# Minibinder mutations against 2-C-methyl-D-erythritol 4-phosphate cytidylyltransferase

The target is 2-C-methyl-D-erythritol 4-phosphate cytidylyltransferase from a Planctomycetota bacterium.

Target sequence: MQESSSHCDFVALLLAAGQGRRLGLGRPKAQLELRGRSLLEWSARRLARLPGCRGVQIAMDQDTRDALWSEIAEELAPIVGLPPCLGGATRQDSCRLAYESAASHLPSFSLVAVHDAARPFFDLDACREGLRVAAAHGAAVLGHAAIDTLKRVDSQGRILATIDRSEVFQAATPQIFRRAEFERILAHAAKTQTVGTDEAGLAEACGVPVRAVAAPASNLKITRPEDLLLARGLEDILDQA

Starting binder: SLEDLFYSNFRRAAREYYEAKGGGEELERLEELLLRKIRKVLRNFFESTGGGSSDLSDLVRFLASAVSEFFRRHR

The predicted pose of the binder on its target:
């Protein structure tokens, strides 16, 4: 039982690159702060707490590297264990570049965990279960069942149907894959020029089975200024978990 | 209590947000309206549920909805 956890070593790909300005706050989302630490630092430190973490490969844009990395590297570099890399034009490009960078630096690892830096409060126990599920079954996505009634609507705002919410899972990150499956997913996306909103979507497009792993809905993605207010209200509550 | 801890942190964050936008009488009014809305959500939640294990996810959802609606309405 303990041996299965110890052979589930992984690299985390922490996606912190973005395009454009951030919601009138003047900074990329990864540089916004909770209790004096950037979202990037919070997410990176939390990933590194997971058993089996071989390193956290941060993909950041040039502006974030210029503005932030030199200030935090002394404390963060030994924790993450890998030099940061530059992201690409899209989140999907950043994920691929992060993988290529991590693979070039690490001799071996069994799993790949892809995470959004804007989600500093992911649940550690749920992520440990995700690692176990990915090791056993190939791929796992943290998220939660849909709670509200869902409706299908057309472009004119007409309600067309009630969607059976028991069939709906709201995906978040981390999304975790066996290394071989992840490489297959990336190769397929490159060959077919497939674009997805997340890595699970790329897996679906190439027939890699993906398991849902239940996690608390408190794994919010901070994308707007009001999300930051909410996150700061929660920071002492969620981090303690 | 979780209610008090969240409210204290949120109130501090809201104050800093509105101060960064310049402060003043109108922004202080908006801050007060936001805090009143949030306290009502918290009170309704903790009075009706008793704080069970699945309740934290519901609390986050209700708070997120209230904050989003406030900013959509008031910028």
């Amino acid at each position: 039982m303990q041996e299965s956890s110890s052979h589930c070593d992984f690299v985390a790909l922490l996606l912190a690159a973005g395009q454009g300005r951030r919601l009138g706050l003047g900074r990329p989302k990864a540089q916004l702060e909770l209790r004096g630490r950037s979202l990037l630092e919070w997410s990176a430190r939390r990933l590194a707490r997971l058993p089996g973490c071989r390193g956290v490969q941060i993909a950041m844009d040039q502006d974030t590297r210029d503005a932030l990395w030199s200030e935090i590297a002394e404390e963060l570099a030994p924790i993450v264990g890998l030099p940061p890399c530059l992201g690409g034009a899209t989140r999907q490009d950043s994920c691929r570049l992060a993988y290529e960078s991590a693979a070039s630096h690490l001799p071996s690892f069994s799993l790949v965990a892809v995470h959004d830096a804007a989600r500093p409060f992911f649940d550690l126990d749920a992520c440990r279960e995700g690692l176990r599920v990915a090791a056993a079954h190939g791929a796992a996505v943290l998220g939660h069942a849909a709670i509200d009634t869902l409706k299908r609507v057309d472009s004119q705002g007409r309600i067309l149907a009630t969607i059976d919410r028991s069939e709906v899972f709201q995906a978040a990150t981390p999304q975790i894959f066996r290394r071989a499956e992840f490489e297959r997913i990336l190769a397929h996306a490159a060959k077919t020029q497939t674009v997805g909103t997340d890595e699970a979507g790329l897996a679906e497009a190439c027939g890699v089975p993906v398991r849902a792993v239940a996690a608390p809905a408190s794994n919010l993605k901070i994308t707007r200024p009001e999300d930051l207010l909410l996150a700061r209200g929660l920071e002492d509550i969620l981090d303690q978990a | 209590s979780l209610e008090d801890l969240f409210y204290s942190n949120f109130r501090r964050a809201a104050r800093e947000y509105y101060e960064a936008k310049g402060g003043g009488e109108e922004l202080e009014r908006l801050e007060e309206l936001l805090l009143r809305k949030i306290r009502k959500v918290l009170r309704n939640f903790f009075e009706s549920t008793g704080g069970g294990s699945s309740d934290l996810s519901d609390l986050v959802r209700f708070l997120a909805s209230a904050v989003s609606e406030f900013f959509r309405r008031h910028r």

All structures and outcomes here are computed predictions, and none has been tested in the laboratory.

## Round 1: L5K, L56Y

Due to L5K and L56Y, the predicted interaction is reinforced. In binder helix 1, L5 lies against target D236 and I237, whereas K5 only grazes D236, whose charge may suit a lysine. In helix 3, Y56 keeps the leucine's contact with target I237 but loses L238. Binder F10 also gains target G233 and L234, while L2 and F6 lose contacts. Neither mutation can be credited alone, and both carry forward as the running best.

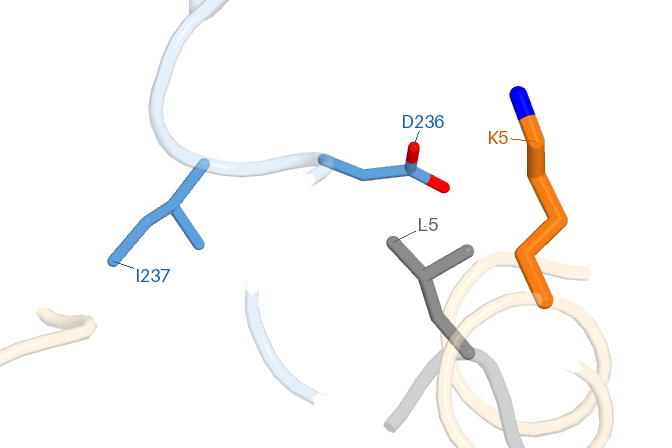
L5K near target D236 and I237, with the old side chain gray, the new one orange and target residues blue. Each close-up shows one of several predicted models, with close polar atoms joined by dashes; the text follows the consensus of the predictions, so the two can differ.

## Round 2: F6K, R12A, S53A, S57D

With F6K, R12A, S53A and S57D, predicted binding weakens sharply. The binder can no longer be placed reliably. Its R12, S53 and S57 have little or no target contact, but F6 rests on target L234 and I237. A charged lysine on that nonpolar patch is the likeliest culprit.

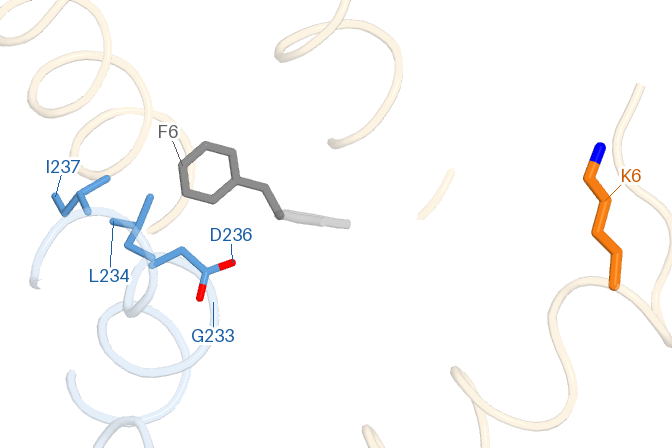
F6K overlaid on the earlier pose, near target L234 and I237.

## Round 3: R12N, Y17F

In comparison to the running best, the binder carrying R12N and Y17F shows about the same predicted affinity. In helix 1, N12 gives up a marginal contact with target E235, and F17 meets target P225 and L229 just as the tyrosine does. The ring therefore seems to matter more than its hydroxyl. Neither mutation is kept.

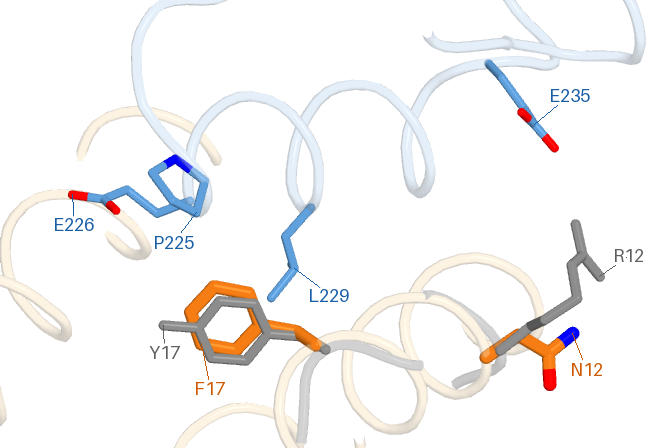
Y17F and R12N with target P225, E226, L229 and E235.

## Round 4: A13L, F71Y

If A13L and F71Y were made, binding would probably be badly compromised. No dependable pose emerges. A13 in helix 1 and F71 in helix 3 both touch target L229, and F71 also meets E226. Leucine may overfill the alanine's space, or the added hydroxyl may fit poorly.

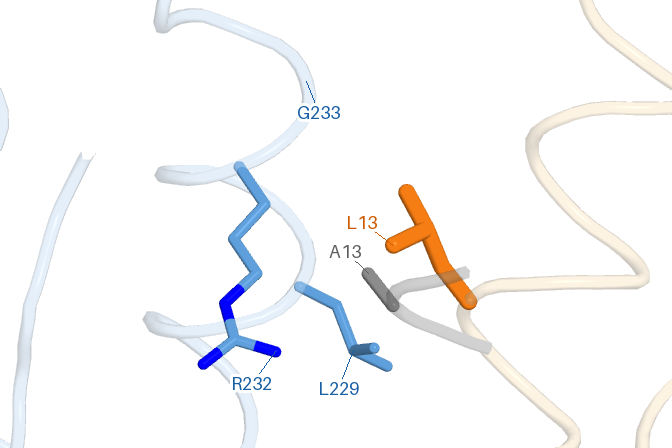
A13L beside target L229, R232 and G233.

## Round 5: N9Q, F10M

Versus the running best, the N9Q and F10M variant is predicted to bind far worse. In helix 1, the longer Q9 still touches target G233 but loses the asparagine's hydrogen bond to D236. F10 spans target L229, L230, G233 and L234, while M10 reaches only L230 and G233. A flat ring probably covers this stretch better than a flexible chain, though either loss could matter.

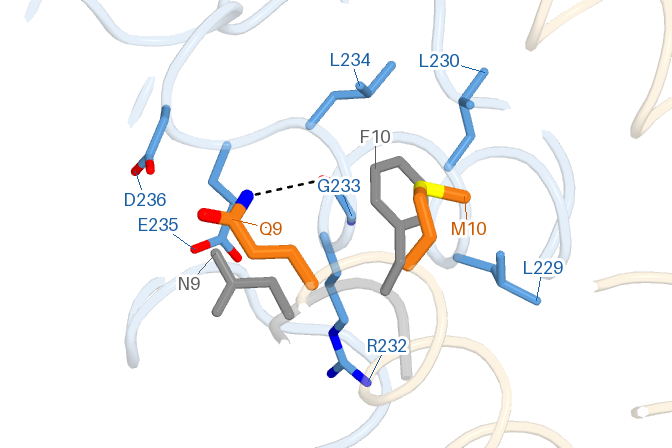
F10M and N9Q with target L229, L230, G233, L234 and D236.

## Round 6: F6M, F10T, L34Y, L63F

If the binder is given F6M, F10T, L34Y and L63F, it will likely bind much worse. M6 keeps target L234 but loses I237, and the small T10 merely brushes G233. In helix 2, Y34 loses a faint contact with target L229. In helix 3, F63 adds target L230, but this apparently cannot offset the loss of both helix 1 rings.

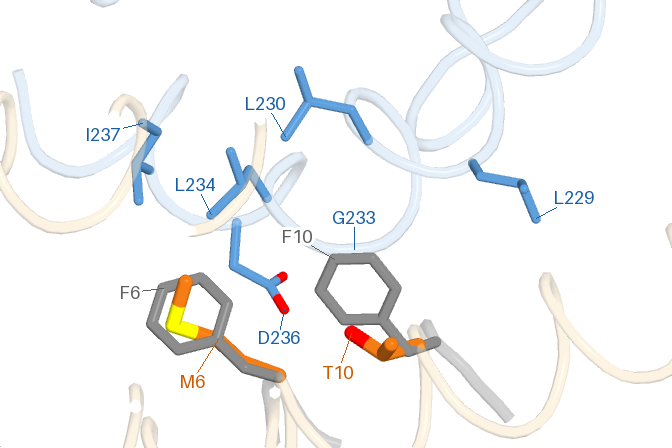
F6M and F10T with target L229, L230, G233, L234 and I237.

## Round 7: F6L, Y56H

Due to F6L and Y56H, the modelled interaction is essentially undisturbed. L6 retains target L234 but releases I237, which binder L2 now touches. H56 meets target I237 as the tyrosine does. Position 6 thus appears to tolerate a branched nonpolar side chain. The running best stays.

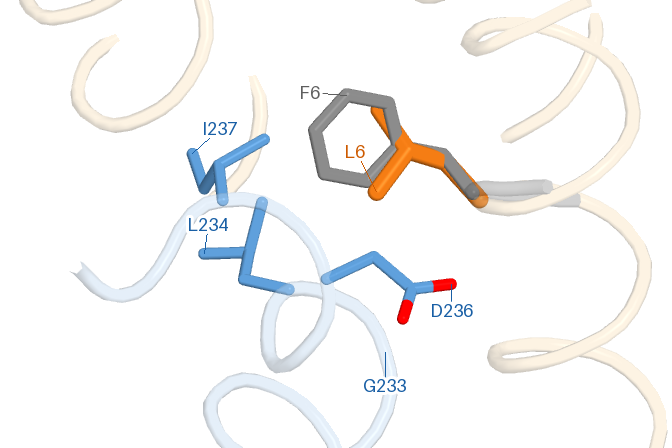
F6L near target L234 and I237.

## Round 8: E47A, S57N, V60Y, R61L

With E47A, S57N, V60Y and R61L, predicted binding weakens. Position 47, in helix 2, has no lasting target contact either way. Helix 3 gains contacts on a target loop: N57 hydrogen-bonds to the backbone of A217 and S218, Y60 adds A217 and L220 to the valine's S218 and L234, and L61 adds A217 to I147.

In helix 1, however, N9 loses its hydrogen bond to target D236, F6 loses I237 and F10 loses L230. The loop gains may come at the expense of helix 1's fit.

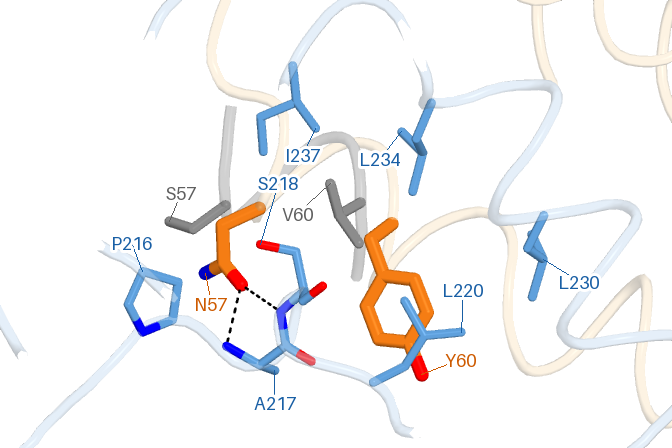
V60Y and S57N with target P216, A217, S218, L220 and L234.

## Round 9: F6S, E16Y, Y17I, L34H

In comparison to the running best, the binder carrying F6S, E16Y, Y17I and L34H shows a large loss of predicted affinity. Its position on the target becomes uncertain. The mutations remove the F6 ring, E16's salt bridge to target R232 and the Y17 ring over target P225 and L229, and put a polar residue near L229. Any of these could contribute.

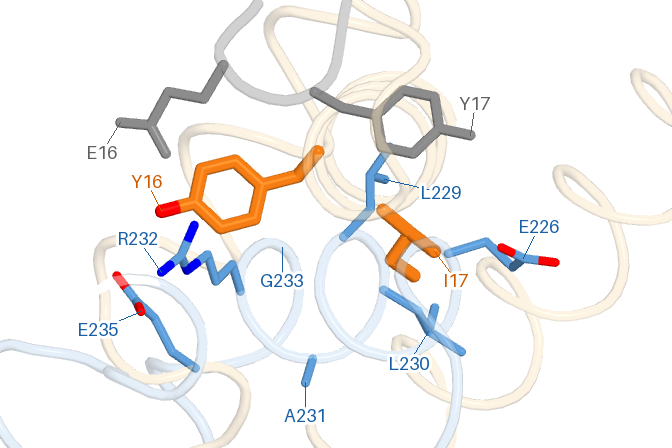
E16Y and Y17I overlaid on the earlier pose, near target E226, L229 and R232.

## Round 10: V60Y, V67D

If V60Y and V67D were made, binding would probably be severely compromised. The model finds no convincing placement. V67, in helix 3, lightly touches target E226 and L230, so aspartate would bring a negative charge beside an acid and a leucine. Since Y60 still allows a pose in round 8, V67D is the stronger suspect.

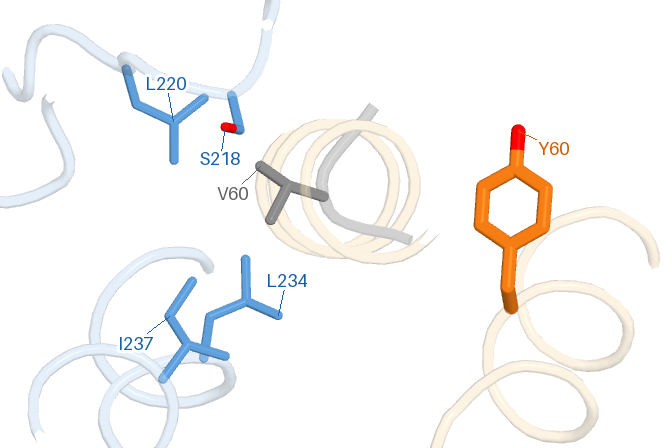
V60Y overlaid on the earlier pose, near target S218, L220 and L234.

## Round 11: F6Q, N9F, F10H, A64Y

Versus the running best, the variant with F6Q, N9F, F10H and A64Y is expected to bind far worse. It has no reliable pose. Q6 and H10 make the face toward the target's leucines more polar, and F9 cannot supply the hydrogen bond to target D236. In helix 3, Y64 may also be too bulky where alanine just reaches target L230.

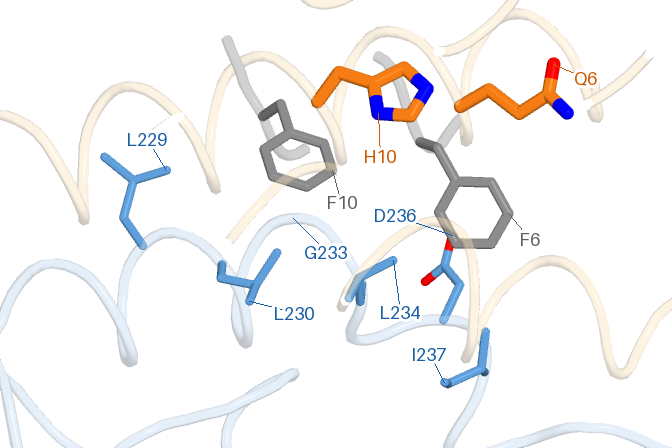
F10H and F6Q overlaid on the earlier pose, near target L229, L230, L234 and I237.

## Round 12: S53L, V60N

If the binder is given S53L and V60N, it will likely bind much worse. Position 53, in a binder loop, makes no consistent target contact in either form. N60 keeps the valine's contacts with target S218 and L234 and adds a hydrogen bond to the S218 backbone. That bond may not repay burying a polar amide beside L234, although L53 could also affect the binder's fold.

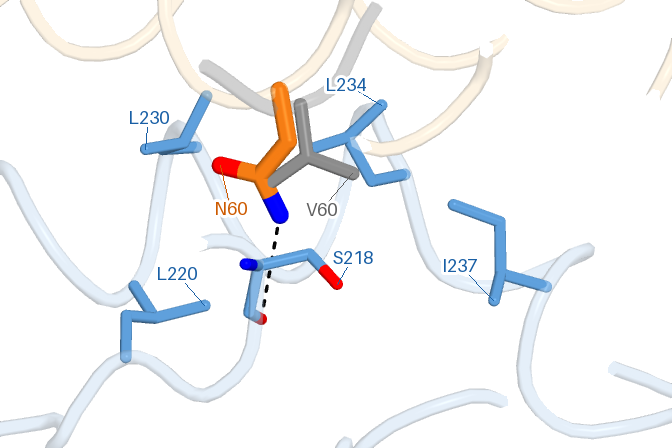
V60N with target S218, L220 and L234.

## Round 13: N9R, F10L, A14V, S57A

Due to N9R, F10L, A14V and S57A, the predicted interaction is heavily undermined. No trustworthy pose is found. A14 and S57 touch the target only lightly, so suspicion falls on replacing the compact N9 at target G233 and D236, and on removing the broad F10 ring.

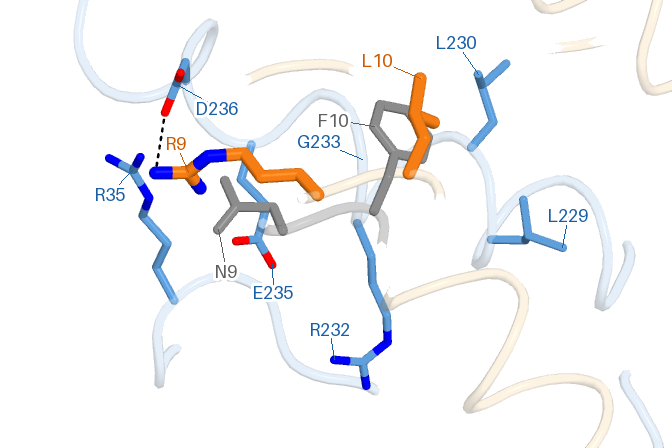
N9R and F10L overlaid on the earlier pose, near target L229, L230, G233 and D236.

## Round 14: E16D, Y18F, V60F, R61L

With E16D, Y18F, V60F and R61L, predicted binding improves. D16 preserves the salt bridge to target R232 and adds target Q31, and binder Y17 now meets target E226. Position 18, also in helix 1, has no regular target contact before or after. L61 trades the arginine's contact with target I147 for A217.

F60 extends the valine's reach from target S218 and L234 to F121, L220 and L230. This mostly nonpolar pocket plausibly suits a ring without a hydroxyl, but no variant isolates V60F. All four mutations enter the running best.

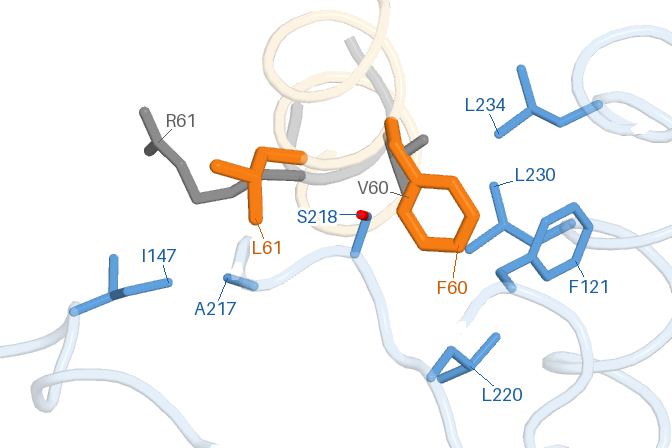
V60F and R61L with target F121, I147, A217, L220, L230 and L234.

## Round 15: K5L, D16E

In comparison to the running best, the binder carrying K5L and D16E shows a loss of predicted affinity. Both mutations restore starting residues. L5 still touches target D236 but no longer offers an opposite charge. E16 keeps the salt bridge to target R232 yet loses Q31, while binder A13 loses R232 and Y17 loses E226. K5, D16 or both therefore seem to help, and both stay.

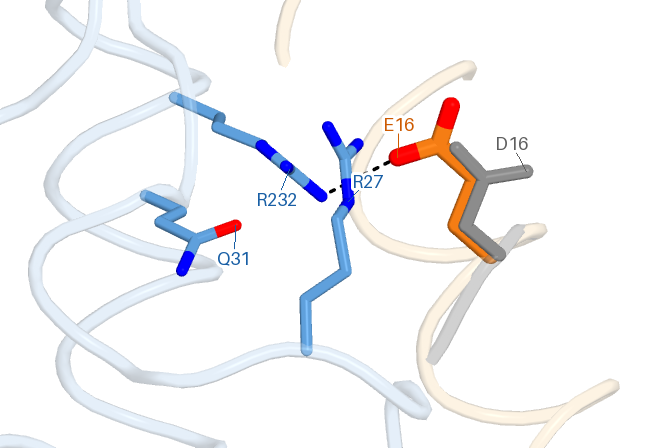
D16E with target R27, Q31 and R232.

## Round 16: F10Y, A14R

If F10Y and A14R were made, binding would probably be greatly compromised. The binder again lacks a credible pose. Y10 would bring a hydroxyl among the target's leucines, and R14 a long, charged chain where alanine skims target L229. Their effects cannot be separated.

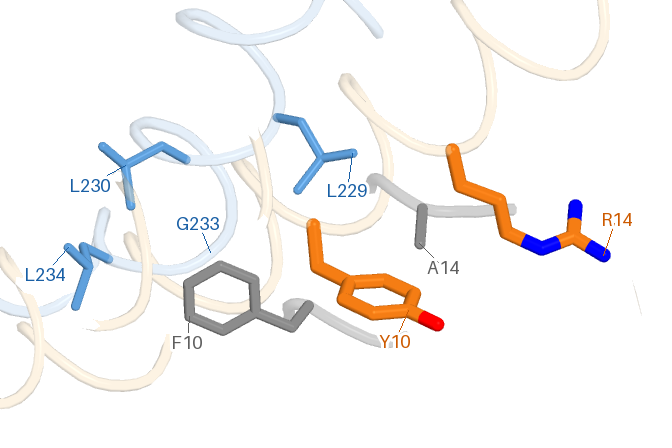
F10Y and A14R overlaid on the earlier pose, near target L229, L230, G233 and L234.

## The final design

The best design is that of round 14, carrying L5K, E16D, Y18F, L56Y, V60F and R61L. It is predicted to bind far better than the start, with a confidently modelled interface.

Final binder: SLEDKFYSNFRRAARDYFEAKGGGEELERLEELLLRKIRKVLRNFFESTGGGSSDYSDLFLFLASAVSEFFRRHR

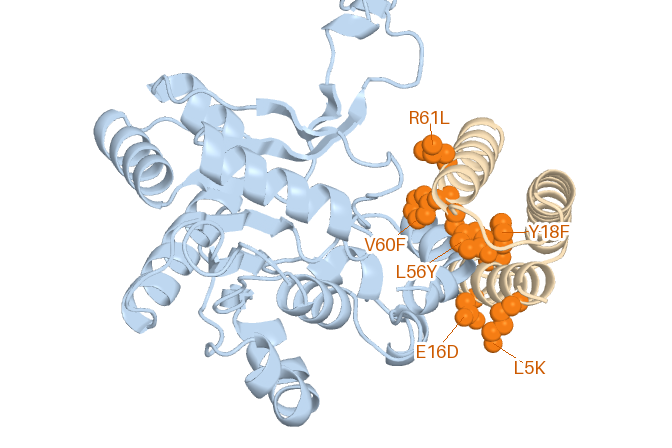
The final complex, with the target pale blue, the binder pale orange and side chains that differ from the start as orange spheres.

## What this target wants

The predictions favor nonpolar cover for target L229, L230, L234 and I237. Binder F10 sits at the center, over target G233, and every variant replacing it fares far worse, though always alongside other mutations. Position 6 suits phenylalanine or leucine, and position 17 tyrosine or phenylalanine. From helix 3, the favored design puts F60 into the pocket lined by target F121 and L220, L61 against A217, a ring at 56 against I237, and F71 against E226 and L229.

Around this core, the models favor N9 hydrogen-bonding to target D236, K5 near the same acid, and D16 pairing with target R232.

They argue against polar or charged side chains at binder positions 6, 10, 60 and 67, and against extra bulk at A13, A14 and A64, although these lessons come from combined mutations. New hydrogen bonds to the target's loop are not enough on their own: both variants that gain them are predicted to bind worse.